Student: The target is a CRP-like cAMP-binding protein from Actinomycetes. Where does the nanobody sit on it?

Target sequence: MPIAAFGDHAPGSSHTVRDREPTAMPLPGLLSRLQLFRGLTPDQLRAVAAGCRFVALDRGEIVFHQGDPVRGFFFVLRGQVQITVSTPDGARKVMEIIREGEGFGEAVVFEGIDYPVTATALARTELLAVSSAAVLGLLDRDPGFARRMLANMAGRLRGLVQDVKSYSLRSSAQRVVGLLLSEAEAYGTPRGEVRLPARKQVLASRLNLAPETFSRVLHDLSADGLISVDGHRITLHDVPRLAARLE

Starting nanobody: QVQLVESGGGLVQAGDSLRVSCAGSGFNYSRYMLGWFRQAPGKEREFVASILASGLTFYADSVRGRFTISRDNAESMMYLQMNSLKPEDTAVYYCAAEKLVTASSAFPPPEQYWGQGTQVTVSS

A model of the two together, with the target as the first chain:
């Protein structure tokens, strides 16, 4: 195991038999909590850990500059990192703020390109740095590692697709529910009724929604038993449940 | 010239508490991850607990909930409070320091320093 590369024998450990040098840090346990490395075997976690370092940066210190050769990717353990890009006119644009528990740079490592952005610590920051050479080497020599990494990335992609679907529907539903509660003046009552003040196309435009999206939300609310739609008249069957959707 | 010196070991009864300390000299604690390891007779040295400069802590499963690591950067001290001690906790306890990397684009070999150890014995 590569653990022997990390330390010296401790004082007072003198024996006639050679002592092993342990890993100083609990990196395998930390790594297993990261989405990207979930489900790795203990040997695989130790192999990744051998290519990891803990990094400390003061406010304003650079993690990497735009154009630097890729050497690894990072997870924020404490603090935060600003991602910027320099535009052709010399201005810098903030693209993203990376917060505790988030990673950055992994796509660049797998794509094998130079860093396309600059990463700067915004506060005192501690990172876990993962060597590109270590991860790419494991991908080349351990098919089980490669399969696990692909499974983890596919799982993350599936989660992101689901989040986009949920965000779109919930945002539209919140706008429509808000309109219904406001028009009915039903806050604080168990039921209400509203007569829509305009055609559905006009109301959808006011809410910055496509007409078909407005209709779909009304249909979904009706299917859930929260409203009944009869032409321009809408009955609110359960105002508390409707109001809870705004939270 | 980095030095780490443990103290506070001793003989205690099962269920007792004990606090071991690590005094550092020759370096700035704020630039180091600190930790405690232990080695029982005939066994490999094993990780016990570690703490980053920020105070973020990690624990071995065998000690989680019973042991608490802390650090005082101003006094260059690290502590391990050991509660509910068991005979299985009997070992030489070593403090360790690993220098944090400041140039994240490079991956230098680890720079680690170790103390001489302090004996903790828990009788049943």
């Amino acid at each position: 195991m590569p653990i022997a590369a990390f330390g010296d024998h401790a004082p007072g450990s003198s024996h006639t038999v050679r002592d092993r040098e342990p890993t100083a840090m609990p990196l395998p346990g930390l790594l297993s909590r990261l989405q990207l490395f979930r489900g790795l075997t203990p040997d695989q976690l130790r192999a990744v850990a051998a290519g990891c370092r803990f990094v400390a940066l003061d406010r304003g210190e650079i993690v990497f500059h735009q154009g630097d050769p890729v050497r690894g990717f990072f997870f924020v353990l404490r603090g935060q990192v600003q991602i910027t890009v320099s535009t052709p006119d010399g201005a810098r644009k903030v693209m993203e703020i990376i917060r505790e528990g988030e990673g950055f740079g992994e796509a660049v490592v797998f794509e094998g390109i130079d860093y396309p952005v600059t990463a700067t610590a915004l506060a005192r920051t501690e990172l876990l740095a993962v060597s590109s050479a270590a991860v790419l080497g494991l991908l080349d020599r351990d098919p089980g590692f490669a399969r696990r990494m692909l499974a983890n990335m596919a799982g993350r992609l599936r989660g992101l697709v689901q989040d986009v679907k949920s965000y779109s529907l919930r945002s539209s539903a919140q706008r429509v529910v808000g309109l219904l509660l406001s028009e009915a003046e039903a806050y604080g009552t168990p039921r209400g009724e509203v007569r829509l003040p305009a055609r559905k196309q006009v109301l959808a435009s006011r809410l910055n929604l496509a007409p078909e999206t407005f209709s779909r939300v009304l249909h979904d609310l009706s299917a859930d038993g929260l409203i009944s739609v009869d032409g321009h008249r809408i009955t609110l069957h359960d105002v508390p449940r409707l109001a809870a959707r705004l939270e | 010239q980095v030095q780490l010196v443990e103290s506070g070991g001793g003989l205690v009864q099962a269920g007792d508490s004990l606090r071991v300390s690590c005094a550092g000299s020759g370096f700035n604690y704020s630039r180091y991850m600190l930790g405690w390891f232990r080695q029982a007779p005939g066994k490999e040295r094993e990780f016990v607990a570690s703490i980053l400069a920020s105070g973020l802590t990690f624990y071995a499963d065998s000690v989680r909930g019973r042991f608490t690591i802390s650090r005082d950067n101003a006094e260059s001290m690290m502590y391990l409070q050991m509660n509910s001690l068991k005979p299985e906790d009997t070992a030489v306890y070593y403090c360790a320091a690993e220098k944090l990397v400041t140039a994240s684009s490079a991956f230098p070999p680890p720079e680690q320093y170790w103390g001489q150890g302090t004996q903790v014995t828990v009788s049943s």

Tutor: Against several strands and their neighbouring loops. All structures and binding effects here are computed predictions rather than measurements. Numbering is sequential along each chain, not an antibody scheme. Each round alters the template, the best nanobody so far.

Student: What comes of Ser105→Asp and Pro109→Glu in CDR3? The serine grazes target Val63 and Arg71, the proline Arg53.

Tutor: Predicted affinity holds steady, so the template stays. Both acids only brush the arginines, forming no salt bridge.

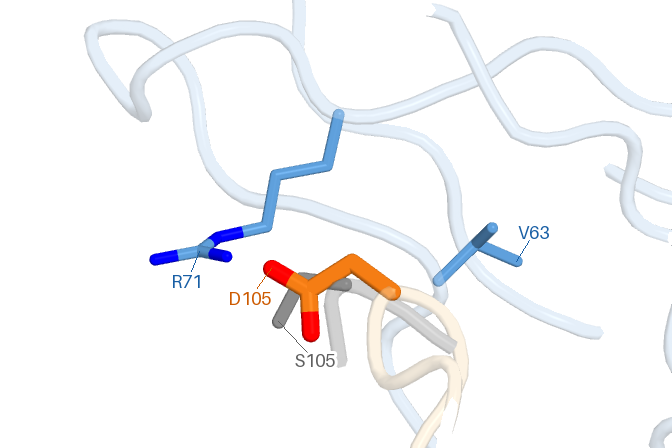
Ser105→Asp near Val63 and Arg71, with the old side chain gray, the new orange and target residues blue. These views use one predicted model apiece and draw its polar contacts as dashes; only those that persist from model to model count as bonds in the text.

Student: And Leu100→Ser with Thr102→Ile? Leu100 rests on target Phe54 and Ala56; Thr102 skims Ala56 and Leu57.

Tutor: Predicted affinity falls. Both new residues make only glancing contact, and serine is probably too small and polar to cover that hydrophobic patch.

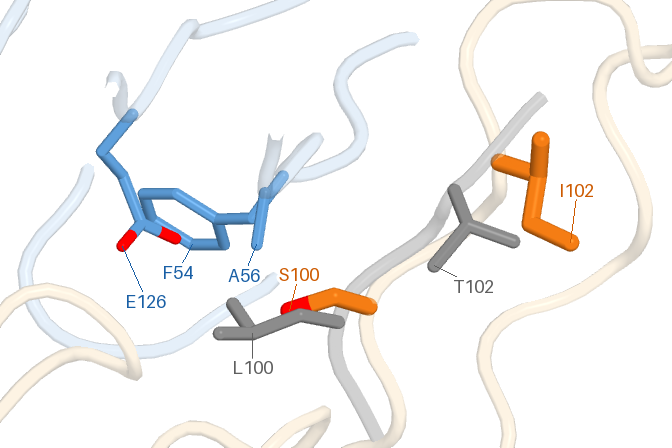
Leu100→Ser and Thr102→Ile, with target Phe54, Ala56 and Glu126.

Student: Arg31 forms a salt bridge with target Asp58, and Leu56 grazes target Leu77. What about Arg31→Asn with Leu56→Val?

Tutor: Predicted binding is about unchanged, and neither is kept. Valine stays peripheral and the bridge vanishes, suggesting it is dispensable.

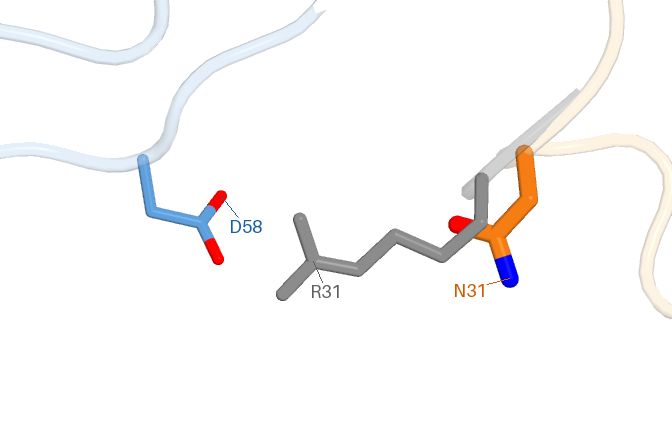
Arg31→Asn, with target Asp58.

Student: Val101→Ser with Pro110→Thr? Val101 contacts target Arg53 and Val55 and hydrogen-bonds to Phe54 and Ala56; Pro110 brushes Arg53.

Tutor: Predicted affinity stays level, and the template stands. Serine loses the packing but retains both backbone-to-backbone bonds, which may matter more. Threonine still only brushes Arg53.

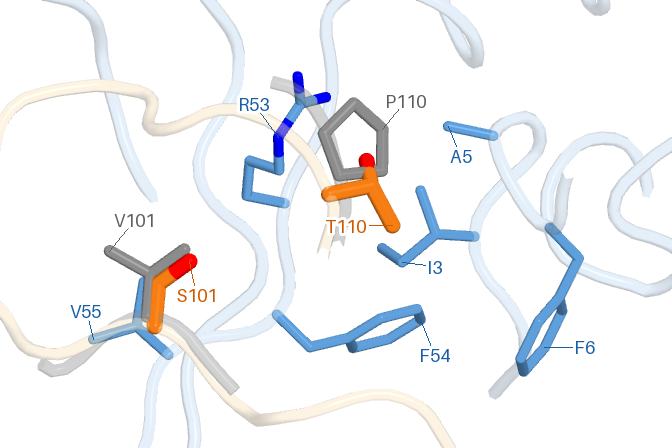
Val101→Ser and Pro110→Thr, with target Arg53, Phe54 and Val55.

Student: Phe58→Val with Pro108→Glu? Phe58, in CDR2, lies against target Leu30, and Pro108's backbone hydrogen-bonds to target Arg53.

Tutor: The pair is predicted to diminish binding. Glu108 keeps the bond, but valine loses contact, probably lacking the ring's reach.

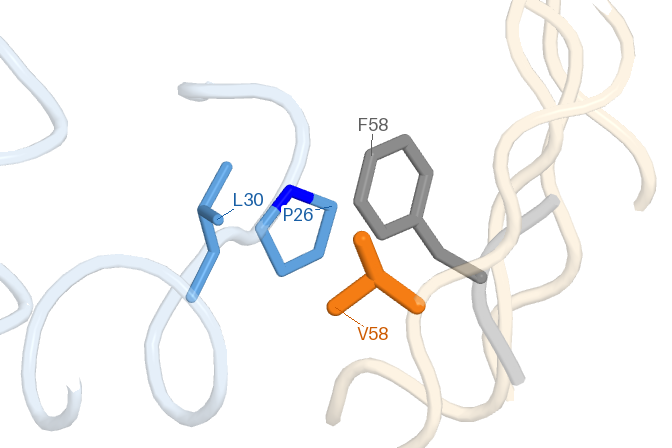
Phe58→Val, with target Pro26 and Leu30.

Student: Ala53→Tyr with Leu100→Val? Ala53's backbone bonds to target Glu126, while Leu100 covers Phe54 and Ala56.

Tutor: Predicted affinity falls. Tyrosine trades the bond for packing against target Ala56 and Arg124, and valine loses Phe54. Either loss could be responsible.

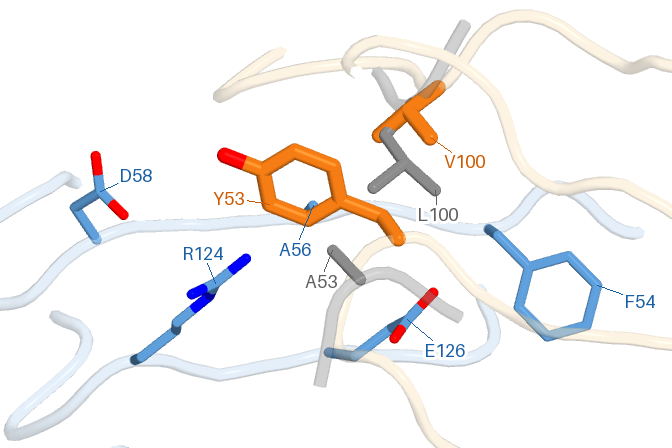
Ala53→Tyr and Leu100→Val, with target Phe54, Ala56, Arg124 and Glu126.

Student: Val101→Leu with Pro108→Ala? Both old residues meet target Arg53, and Val101 also lies along Phe54 to Ala56.

Tutor: This is predicted to boost binding and becomes the template. Their backbone bonds persist, though Leu101 leaves Val55. The pose shifts, bringing binder Phe47, Ser50 and Leu52 against target Pro28, Met25 and Leu77. Better seating may explain the gain, but neither replacement can claim it alone.

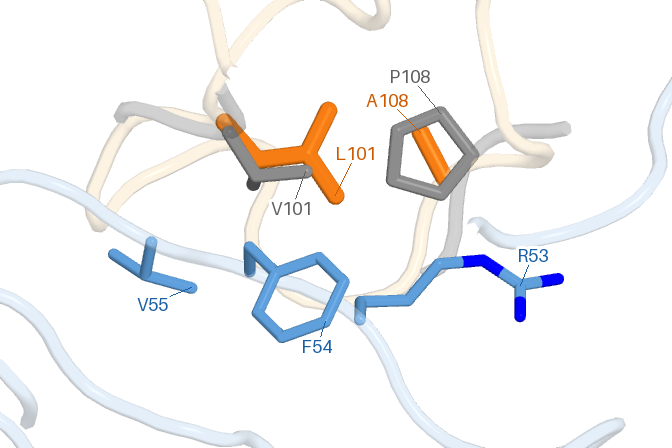
Val101→Leu and Pro108→Ala, with target Arg53, Phe54 and Val55.

Student: Met33→Leu with Pro109→Glu? Met33, in CDR1, sits against target Met25 and Phe54; Pro109 grazes Arg53.

Tutor: Predicted affinity rises, and both join the template. Leucine keeps both hydrophobic partners, while Glu109 forms a salt bridge with Arg53. That bridge was absent in the first round, so glutamate's value may depend on its surroundings.

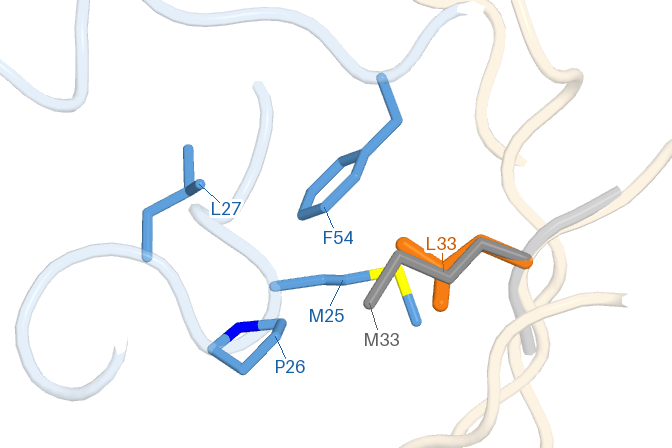
Met33→Leu, with target Met25 and Phe54.

Student: What if those same contacts are altered by Leu33→Val and Glu109→Gly?

Tutor: Predicted affinity falls sharply. Valine still meets target Met25 and Phe54, but the salt bridge is gone. Lost charge, a floppier loop and looser packing could all contribute.

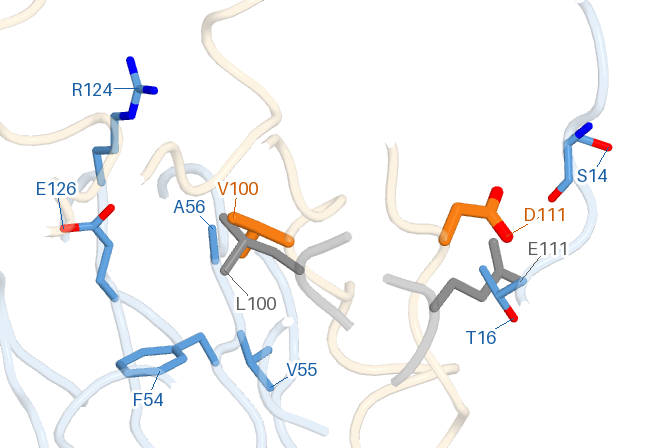
Leu33→Val, with target Met25 and Phe54.

Student: That skips a round in the order. Does Leu100→Val with Glu111→Asp come before the glycine round, from the same template? Leu100 covers target Phe54 and Ala56; Glu111 has no stable partner.

Tutor: It does, and it is predicted to diminish binding. Asp111 remains unengaged, while valine exchanges Phe54 for Val55. Every shorter residue tried at 100 loses its hold on that ring, suggesting leucine's length matters.

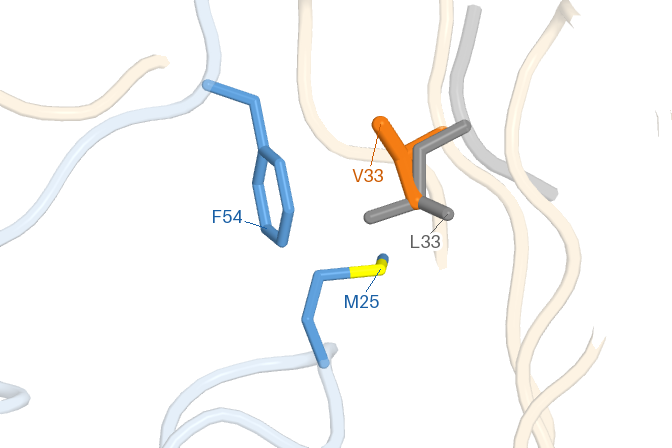
Leu33→Val, with target Met25 and Phe54.

Student: Ala53→Pro with Gln112→Leu? Ala53 has its backbone bond to target Glu126, and Gln112 leans on target Pro22.

Tutor: Predicted affinity rises, making this the template. Proline, having no backbone NH, gives up the bond, but Leu112 spreads along target Pro22, Thr23, Ala24 and Met25. That broader packing plausibly outweighs the loss.

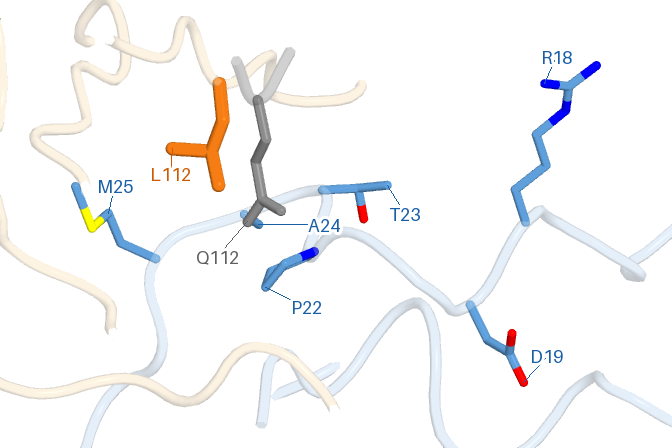
Gln112→Leu, with target Pro22 through Met25.

Student: Leu56→Glu with Pro110→Tyr? Leu56 now rests on target Arg78, and Pro110 on Ala24 and Arg53.

Tutor: There is a large fall in predicted affinity. Glu56 loses contact. Tyr110 bonds to target Glu21's backbone and meets Thr23 and Arg53, but removing proline may unsettle CDR3.

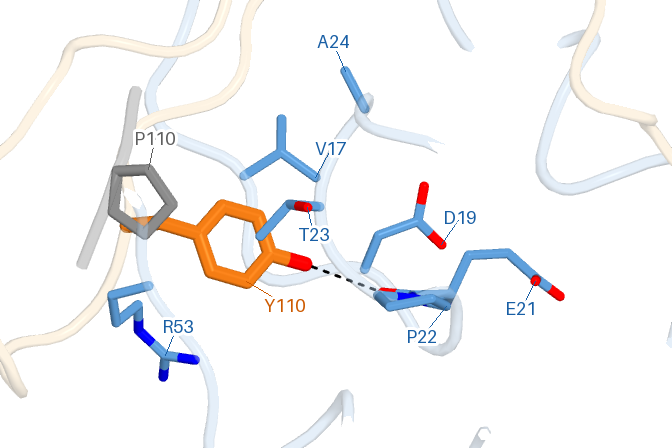
Pro110→Tyr, with target Glu21, Thr23, Ala24 and Arg53.

Student: Glu98→Asn with Ala108→Pro? Glu98 lies against target Met25 and hydrogen-bonds to its backbone; Ala108 bonds to Arg53.

Tutor: They are predicted to diminish binding greatly. Pro108 keeps its bond, but Asn98 leaves Met25 for Thr23. Losing that anchor probably hurts, though restoring proline may too.

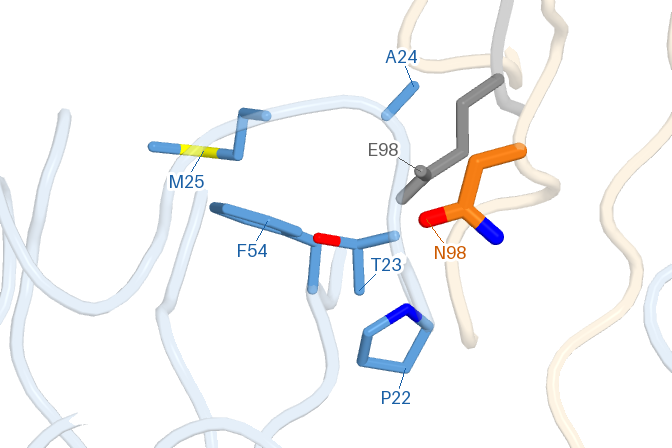
Glu98→Asn, with target Thr23 and Met25.

Student: Glu98→Asp with Leu112→Tyr? Both old residues hold the target loop around Met25.

Tutor: Predicted affinity falls steeply. Asp98 merely grazes target Ala24, and Tyr112 Arg18. Aspartate seems too short despite keeping the charge, and tyrosine may be too bulky.

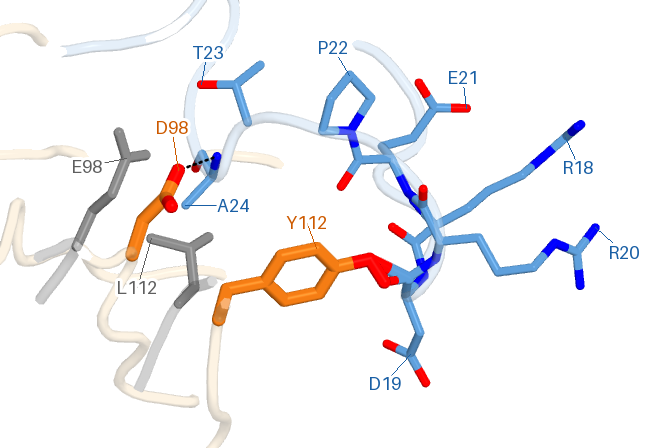
Leu112→Tyr and Glu98→Asp, with target Arg18 through Ala24.

Student: Leu56→Phe with Ala97→Tyr? Leu56 contacts target Arg78, and Ala97 skims Met25.

Tutor: Predicted binding hardly moves, so the template remains. Phe56 keeps Arg78 and adds Leu77, while Tyr97 stays marginal. The extra bulk appears tolerated but unrewarded.

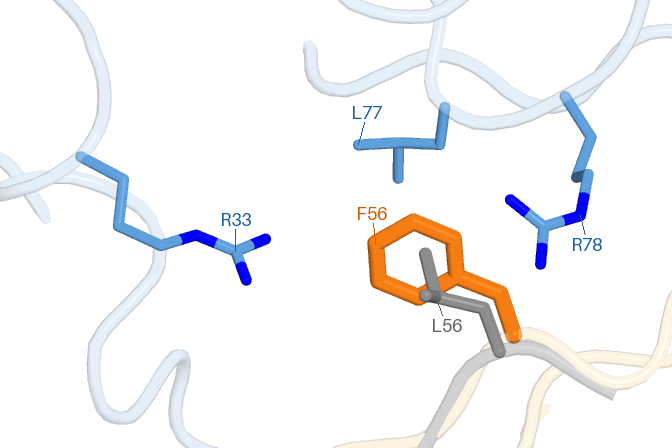
Leu56→Phe, with target Arg33, Leu77 and Arg78.

Student: Glu98→Ile with Ala106→Gly? Glu98 holds target Met25; Ala106 lightly touches Arg53, Val55, Phe74 and Ala129.

Tutor: Predicted affinity falls. Isoleucine still lies against Met25 but cannot supply the hydrogen bond, so this position probably needs both reach and polarity. Glycine, just brushing target Arg71, may also loosen the loop.

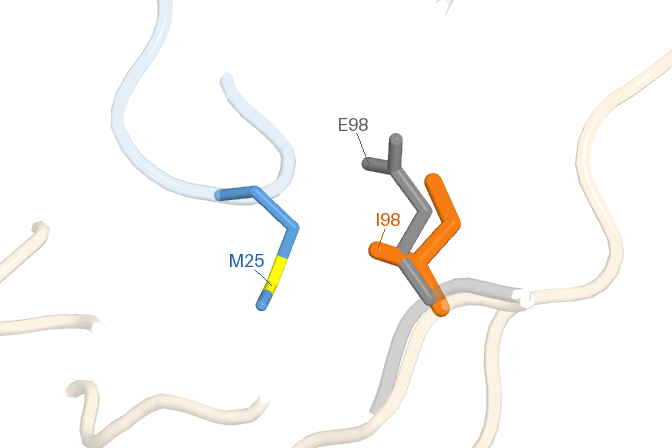
Glu98→Ile near target Met25, with the old binder laid onto the new pose.

Student: Leu56→Glu with Phe107→His? Leu56 meets target Arg78, and Phe107 nestles among target Arg71, Gly72, Phe74, Ala129, Val130 and Ser131.

Tutor: These replacements are predicted to diminish binding. Glu56 gains a salt bridge to target Arg33 but leaves Arg78, and histidine only grazes Arg71. The smaller, more polar ring probably suits that pocket poorly.

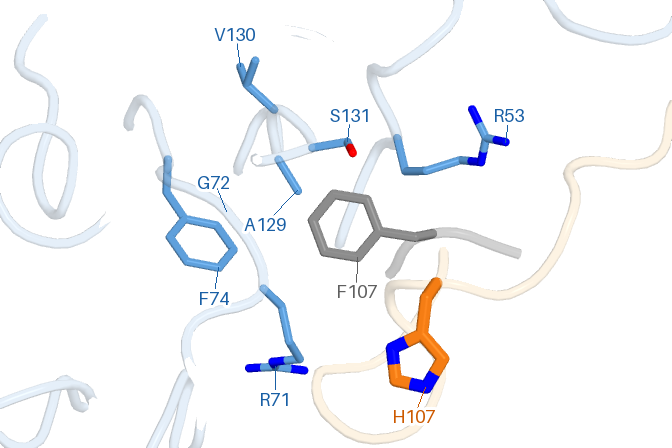
Phe107→His, with target Arg71, Gly72, Phe74 and Ala129 through Ser131.

Student: Which design comes out best overall?

Tutor: The one carrying Met33→Leu, Ala53→Pro, Val101→Leu, Pro108→Ala, Pro109→Glu and Gln112→Leu. Its predicted affinity is far above the start's, and its interface is modelled with confidence.

Final nanobody: QVQLVESGGGLVQAGDSLRVSCAGSGFNYSRYLLGWFRQAPGKEREFVASILPSGLTFYADSVRGRFTISRDNAESMMYLQMNSLKPEDTAVYYCAAEKLLTASSAFAEPELYWGQGTQVTVSS

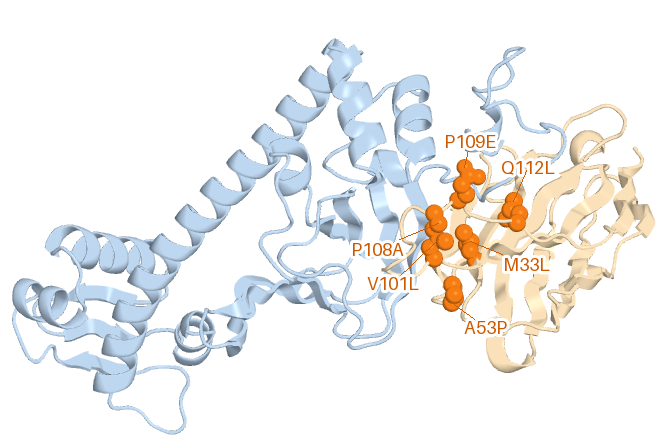
The final complex, target pale blue and binder pale orange, with side chains that differ from the start as orange spheres.

Student: So what does this target want from a binder?

Tutor: The predictions favor hydrophobic side chains with enough reach: Leu33 and Leu100 on target Phe54, Leu112 along target Pro22 to Met25, Phe58 by target Leu30, and Phe107 in its pocket. They also favor Glu98 bonding to target Met25's backbone, and backbone bonds from binder 101 and 108 to the target strand spanning Arg53 to Ala56. Glu109 may help, although its salt bridge is not among the final contacts.

Because replacements come in pairs, individual blame is uncertain. Still, the predictions argue against shortening 58, 98 or 100, removing polarity at 98, or placing glutamate at 56, histidine at 107, glycine at 109 or tyrosine at 110 or 112.